# Substitutions in a minibinder against a winged helix-turn-helix domain-containing protein

The target is a winged helix-turn-helix domain-containing protein.

Target sequence: MTKHTSRFKNPLCPRAFRLMLALLNAPRSREECDRLAPASNSPHYIGILKKRLNLELPCERVPFITRDGTKSWYGRYHATPADKAKMREYLANVKAANDAQEKAPKGRG

Starting binder sequence: NEEDYYNYILMENMIDVLEMEIEIYKEIKKKGKKPPKGPSPSKKSILKLMKDIYKYGKAKFKGNKKIKKYFNKEMKELLKKLLN

Folding the sequences together gives this model.
């Protein structure tokens, strides 16, 4: 098995990255996250975000009543101000890395 | 090459998320119904997200003029869609 080079710097997988961008914009229900990732198991990718970026991403239980009158709830993830700062730091770190590469006397290839 | 392919995928995913956010915002506005309690995408929040994405993409795609050109073009089209 060939190890991947450091030039990708362990980037977020596309599904987790998309959810990060969406959570910067607004809180998202589990169903919305499934569409945005896209994935049928978006909580898996929320877990990746929490671990990789050290985020809280609190999940609000939003009550609703089903058509048959049963009380239920759905989850809605929020990015706290601290979470958003960490997400933006992730975005900024890629910019700094690219600026350093541009200044190197020898580029790749 | 591999890095260019990765950056193309990354660019497409950023554009797709923005397009989906704009479509959600317009659907709420078009129907004229009050949103459910709780925050939802607004024009202001989408503009802030676009600014964050633009800064990221400008840095990330600096080494590939073709991808950078497509990214800038798509971001302009998305802004027009949001404001229209």
């Amino acid at each position: 098995m060939t190890k991947h080079t450091s030039r990708f710097k362990n980037p977020l997988c596309p599904r987790a990255f998309r959810l990060m961008l969406a959570l910067l914009n607004a809180p998202r229900s589990r169903e919305e996250c499934d569409r945005l990732a896209p994935a049928s198991n978006s909580p898996h990718y929320i877990g990746i975000l929490k671990k990789r970026l050290n985020l809280e991403l609190p999940c609000e239980r939003v009550p609703f009543i089903t058509r048959d009158g049963t009380k239920s709830w759905y989850g809605r993830y929020h990015a706290t101000p601290a979470d958003k700062a960490k997400m933006r730091e992730y975005l900024a770190n890629v910019k700094a890395a690219n600026d350093a590469q541009e200044k190197a006397p020898k580029g790749r290839g | 090459n591999e890095e260019d392919y990765y950056n193309y995928i990354l660019m497409e995913n950023m554009i797709d998320v923005l397009e989906m956010e704009i479509e959600i915002y317009k659907e709420i506005k078009k129907k004229g119904k009050k949103p459910p309690k709780g925050p939802s995408p607004s024009k202001k929040s989408i503009l802030k997200l676009m600014k964050d994405i633009y800064k990221y993409g400008k840095a990330k795609f600096k080494g590939n003029k073709k991808i950078k050109k497509y990214f800038n073009k798509e971001m302009k089209e998305l802004l027009k869609k949001l404001l229209n």

All structures and binding effects described here are computed rather than measured.

## 1. A59D

A59D is predicted to weaken binding greatly, so the starting design remains the baseline. In binder helix 2, A59 rests against target K95 and makes a backbone hydrogen bond to target N98. The variant cannot be placed reliably; possibly this spot has little room for a charged group.

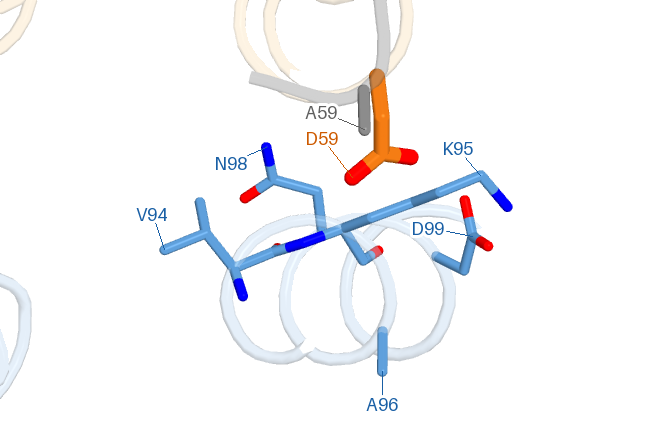
A59D overlaid on the earlier pose, with the old side chain gray, the new one orange, and target residues including K95, N98 and D99 blue. These views use one predicted model apiece and draw its polar contacts as dashes; some don't hold up in repeat predictions, and the text doesn't count them.

## 2. P39S, A59K, K60R

Together, P39S, A59K and K60R bring a large predicted loss and are dropped. Originally, binder loop residue P39 meets target P27, while binder A59 and K60 meet target K95 and V94. No dependable complex emerges, and the individual effects cannot be separated.

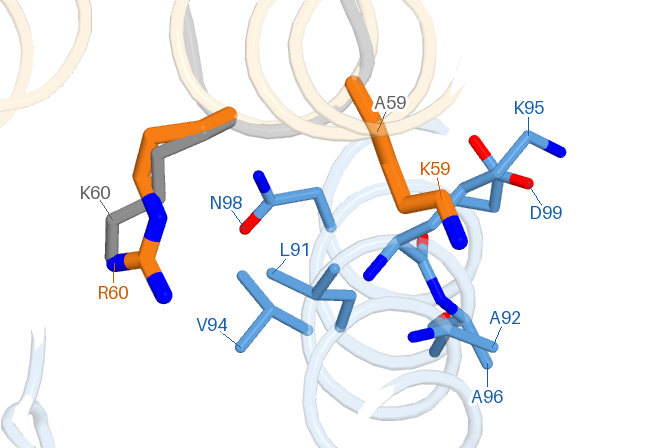
K60R and A59K overlaid on the earlier pose, near target V94, K95 and N98.

## 3. K48R

K48R comes out ahead in the prediction and joins the baseline. Either side chain at this helix 2 position puts positive charge near target R88, so the local contacts do not explain the gain. Elsewhere, binder D16 now packs against its salt-bridge partner, target R18.

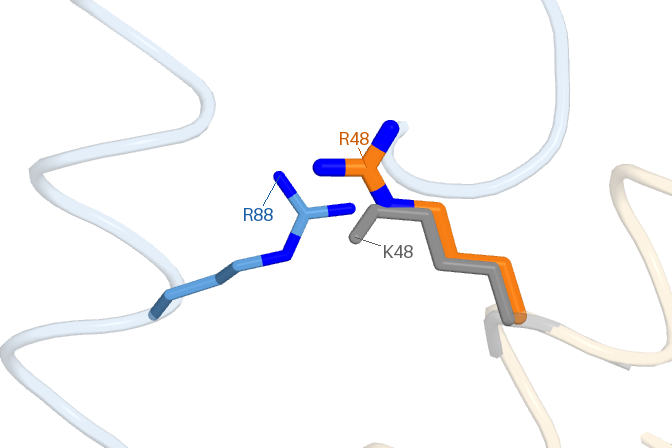
K48R beside target R88.

## 4. P41I

P41I gives a predicted gain and is kept. The loop proline lies against target A26, whereas isoleucine only grazes target N25, A26 and R28. Binder D52 also gains packing with target R88. Since isoleucine makes so little contact, the benefit may come from releasing proline's backbone constraint.

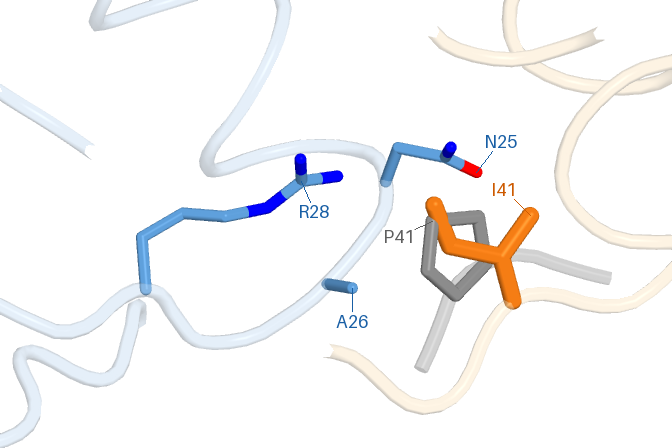
P41I with target N25, A26 and R28.

## 5. Y56V

Y56V leaves predicted binding about level and is not adopted. In helix 2, tyrosine spans target F17, L91 and V94, while the smaller valine reaches only L91. Binder D52 loses its packing with target R88, but a new contact between binder V17 and target L21 may compensate.

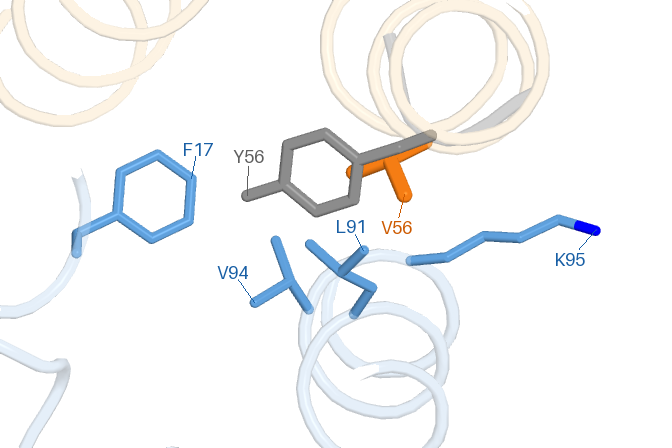
Y56V with target F17, L91 and V94.

## 6. N13S, M20F, K60M

Combining N13S, M20F and K60M is predicted to strengthen binding, and all three enter the baseline. In helix 1, S13 gives up asparagine's hydrogen bond to target R18 and meets target F17. F20 keeps methionine's contact with target L36 and adds target R18 and P38. In helix 2, M60 extends lysine's contact with target V94 to L91 and K95, adding a backbone hydrogen bond to target N98.

The binder repositions, and its N7 also hydrogen-bonds to target N98. Broader nonpolar packing plausibly helps, though no single substitution can take the credit.

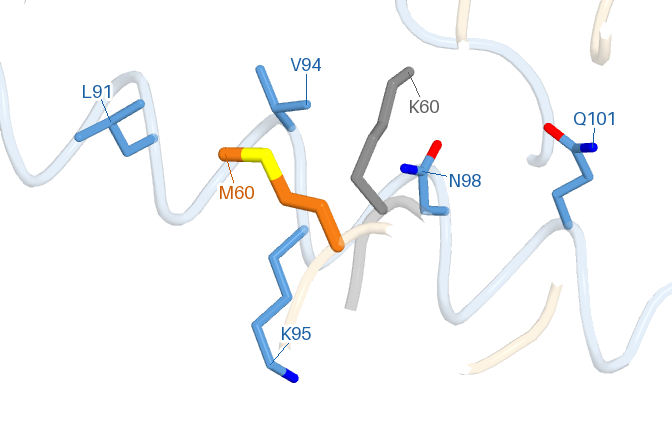
K60M with target L91, V94, K95 and N98.

## 7. M14I

M14I falls far behind in the prediction and is discarded. This helix 1 position retains target F17 and adds target L21, but the binder moves and its F20 leaves target R18 and P38. Isoleucine branches near the backbone and may fit less easily than flexible methionine.

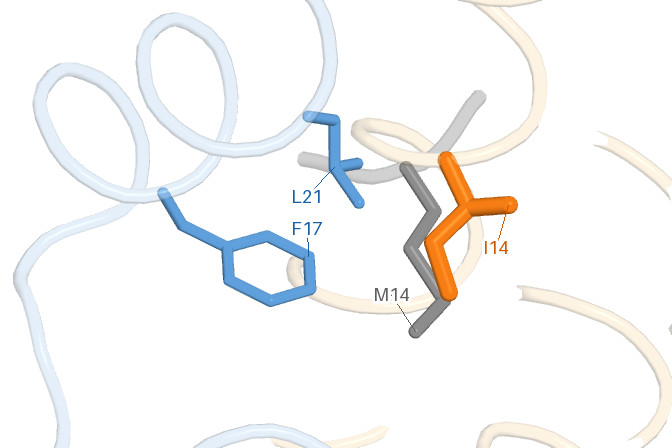
M14I with target F17 and L21.

## 8. I41P

The reversion I41P produces a large predicted loss, so isoleucine stays. I41 only brushes target R28 and E32, and proline makes no lasting contact. Nearby, binder P36 separates from target E32, and binder S40 loses its hydrogen bond to target P27. This again suggests that position 41 shapes the loop.

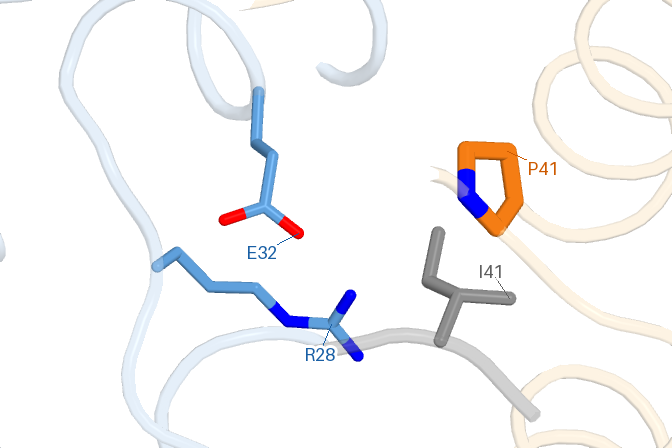
I41P with target R28 and E32.

## 9. L10F, S13I, M60I

With L10F, S13I and M60I, predicted binding weakens sharply, and the baseline stands. Both helix 1 positions retain target F17, with F10 adding target P11 and I13 adding target P14 and R18. In the altered pose, however, I60 abandons target L91, V94, K95 and N98 for a backbone hydrogen bond to target T5. The added packing apparently cannot offset this rearrangement.

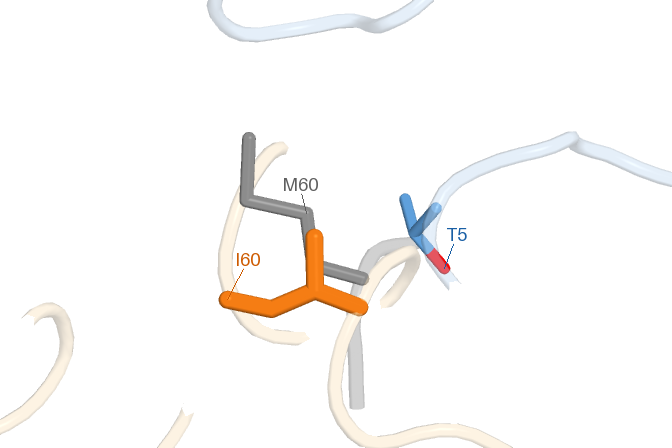
M60I near target T5, with the old binder overlaid on the new pose.

## 10. P39K

P39K comes out far behind in the prediction and is set aside. The loop proline sits against target E32; lysine forms no salt bridge there and merely skims target P27. The binder shifts and its N7 releases target N98. Proline's rigidity may help hold this stretch in place.

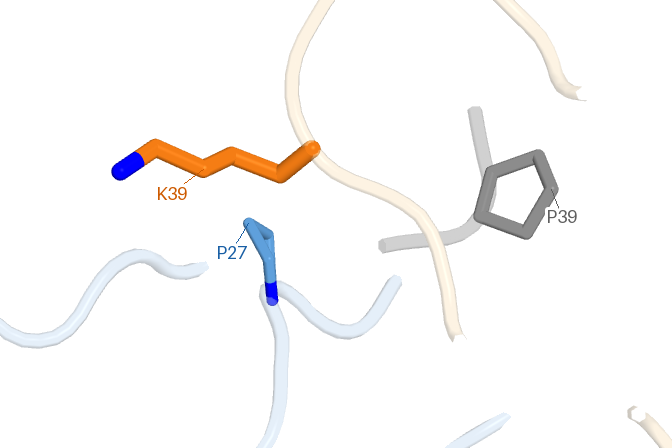
P39K near target P27, with the old binder overlaid on the new pose.

## 11. I24V, P36S, I41V

I24V, P36S and I41V cause a large predicted loss, and none is kept. Shortening I24 in helix 1 reduces packing with target R35 and L36 to a faint R35 contact. In the loop, S36 loses proline's contacts with target E31 and E32, while position 41 remains peripheral. The smaller side chains probably cover this patch less well.

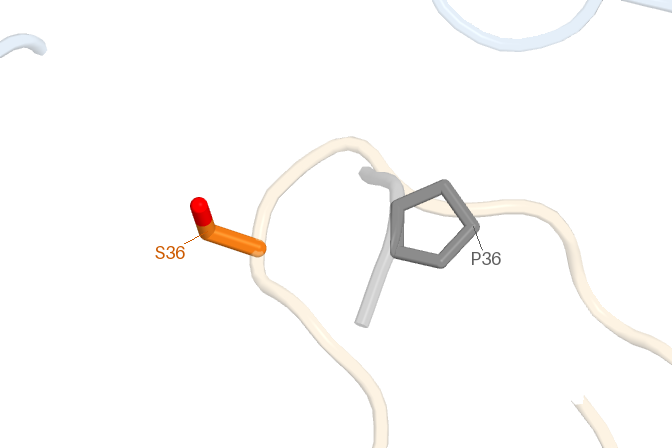
P36S, with the old binder overlaid on the new pose and no target residue near enough to draw.

## 12. L10F

L10F alone makes little predicted difference, and leucine is retained. The ring keeps target F17 and adds target F8, P11 and V94, but binder M60 loses target L91 and K95, perhaps cancelling the benefit. Variant 9's loss therefore likely involves its other substitutions, alone or in combination.

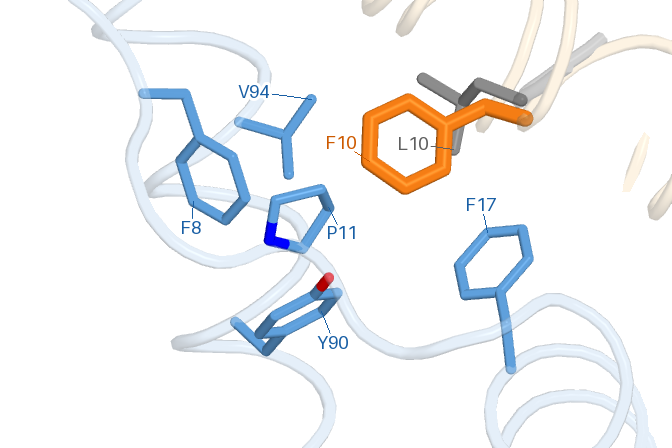
L10F with target F8, P11, F17 and V94.

## 13. F20K, I41P, M60K

F20K, I41P and M60K are predicted to weaken binding substantially and are rejected. K20 replaces aromatic packing with a positive charge near target R18, where repulsion is likely. K60 retains only target V94, and the pose changes. P41 makes only glancing contacts and is already costly alone, leaving the lysines' share uncertain.

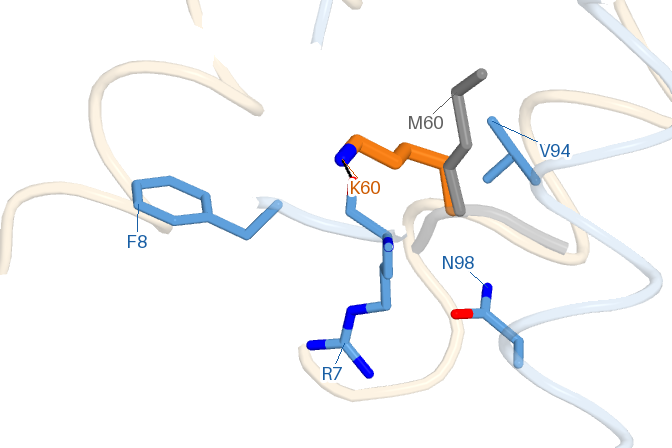
M60K near target F8, V94 and N98, with the old binder overlaid on the new pose.

## 14. G38P, S40P, M50Y

The G38P, S40P and M50Y variant trails far behind in the prediction and is dropped. Neither loop proline holds the target: G38's light contacts disappear, as do S40's hydrogen bonds to target P27 and E32. Proline lacks serine's hydroxyl and backbone NH, which may contribute. Position 50, in helix 2, has no persistent target contact before or after.

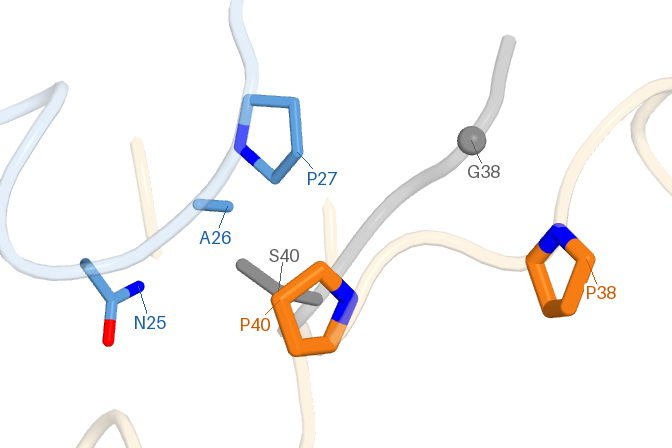
S40P and G38P near target N25, A26 and P27, with the old binder overlaid on the new pose.

## 15. Y56I

Y56I incurs a large predicted loss, so tyrosine remains. Y56 bridges target L21 and L91; isoleucine reaches only L91, and the binder moves. Valine is tolerated in variant 5, on an earlier baseline, so tyrosine's reach may matter more in the present pose.

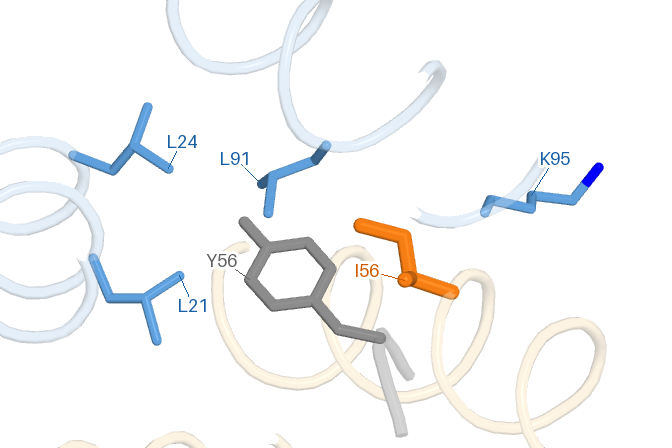
Y56I with target L21, L24 and L91.

## 16. L10Y, R48N, Y56M

L10Y, R48N and Y56M come out far behind in the prediction, leaving the baseline unchanged. Y10 keeps target F17 and adds hydrogen bonds to target L12 and Y90. However, N48 loses arginine's hydrogen bond to the target N25 backbone, M56 misses target L21, and binder F20 leaves target R18 and P38. These losses seem to outweigh the new bonds.

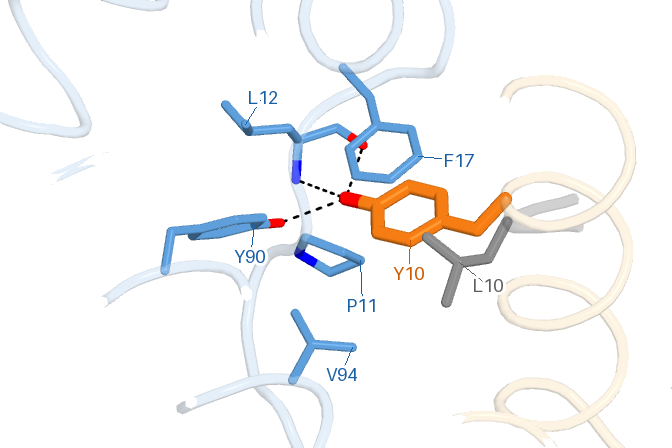
L10Y with target L12, F17 and Y90.

## 17. F20L, E21R, Y56T

For F20L, E21R and Y56T, the predicted loss is large, and none carries forward. Two aromatic interface residues shrink, and the binder's salt-bridge partner for target R28 reverses charge. Repulsion and reduced packing are plausible causes, but the complex is too uncertain to show them.

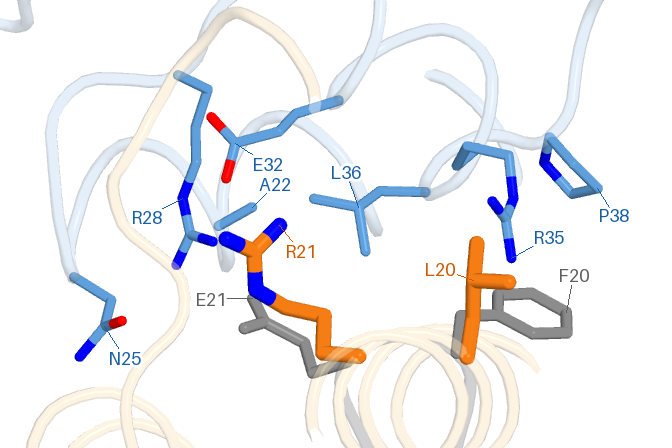
E21R and F20L overlaid on the earlier pose, near target R28, L36 and P38.

## 18. E21F

E21F is predicted to weaken binding and is not retained. In helix 1, phenylalanine keeps target L36 and lies against target A22 and R28, but cannot reproduce glutamate's salt bridge with R28. Binder S40 also loses hydrogen bonds. Charge pairing appears more useful here than added bulk.

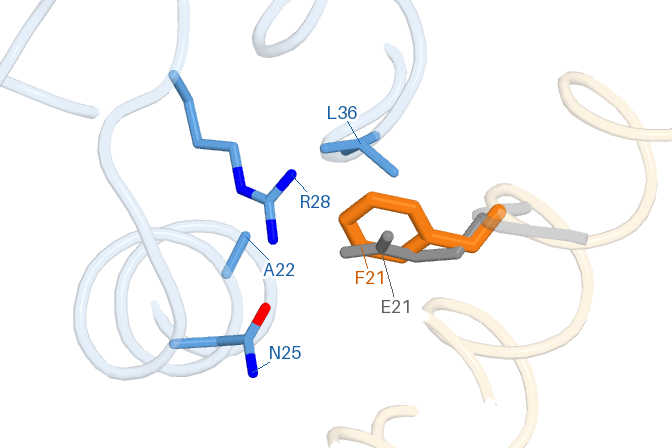
E21F with target A22, R28 and L36.

## Final design and target preferences

The best design is variant 6, carrying N13S, M20F, P41I, K48R and K60M. It comes out far ahead of the start in the prediction, with a confidently modelled interface.

Final binder sequence: NEEDYYNYILMESMIDVLEFEIEIYKEIKKKGKKPPKGPSISKKSILRLMKDIYKYGKAMFKGNKKIKKYFNKEMKELLKKLLN

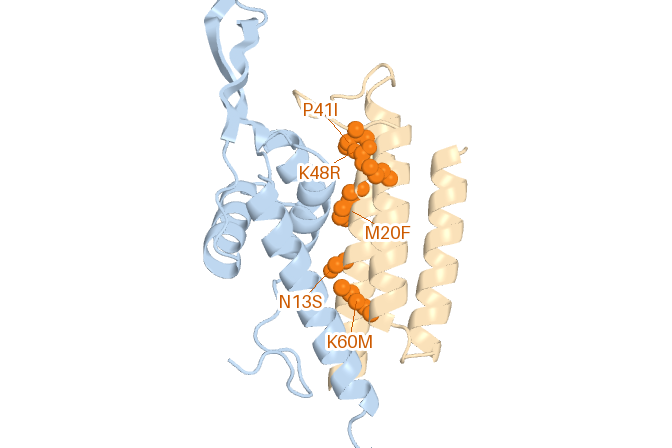
The final complex, with the target pale blue, the binder pale orange and side chains that differ from the start as orange spheres.

The predictions favor nonpolar packing from both binder helices, supported by acidic residues facing the target's arginines. In helix 1, L10, S13 and M14 gather around target F17, and aromatic F20 covers target R18, L36 and P38, a contact pattern that many losing variants erode. Binder D16, E21 and E27 pair with target R18, R28 and R35, respectively.

In helix 2, they favor arginine at 48 near target N25, tyrosine at 56 spanning target L21 and L91, and small A59 beside flexible, nonpolar M60 at target K95. Support for S13, F20 and M60 is joint rather than individual. The binder loop fares best with P36, P39 and hydrogen-bonding S40 against target E32, followed by isoleucine.

The predictions disfavor aspartate at binder position 59, proline at 41, lysine at 39, isoleucine at 14 or 56, and removal of the negative charge at 21. Extra local contacts bring no predicted benefit when they displace established packing by F20 or M60.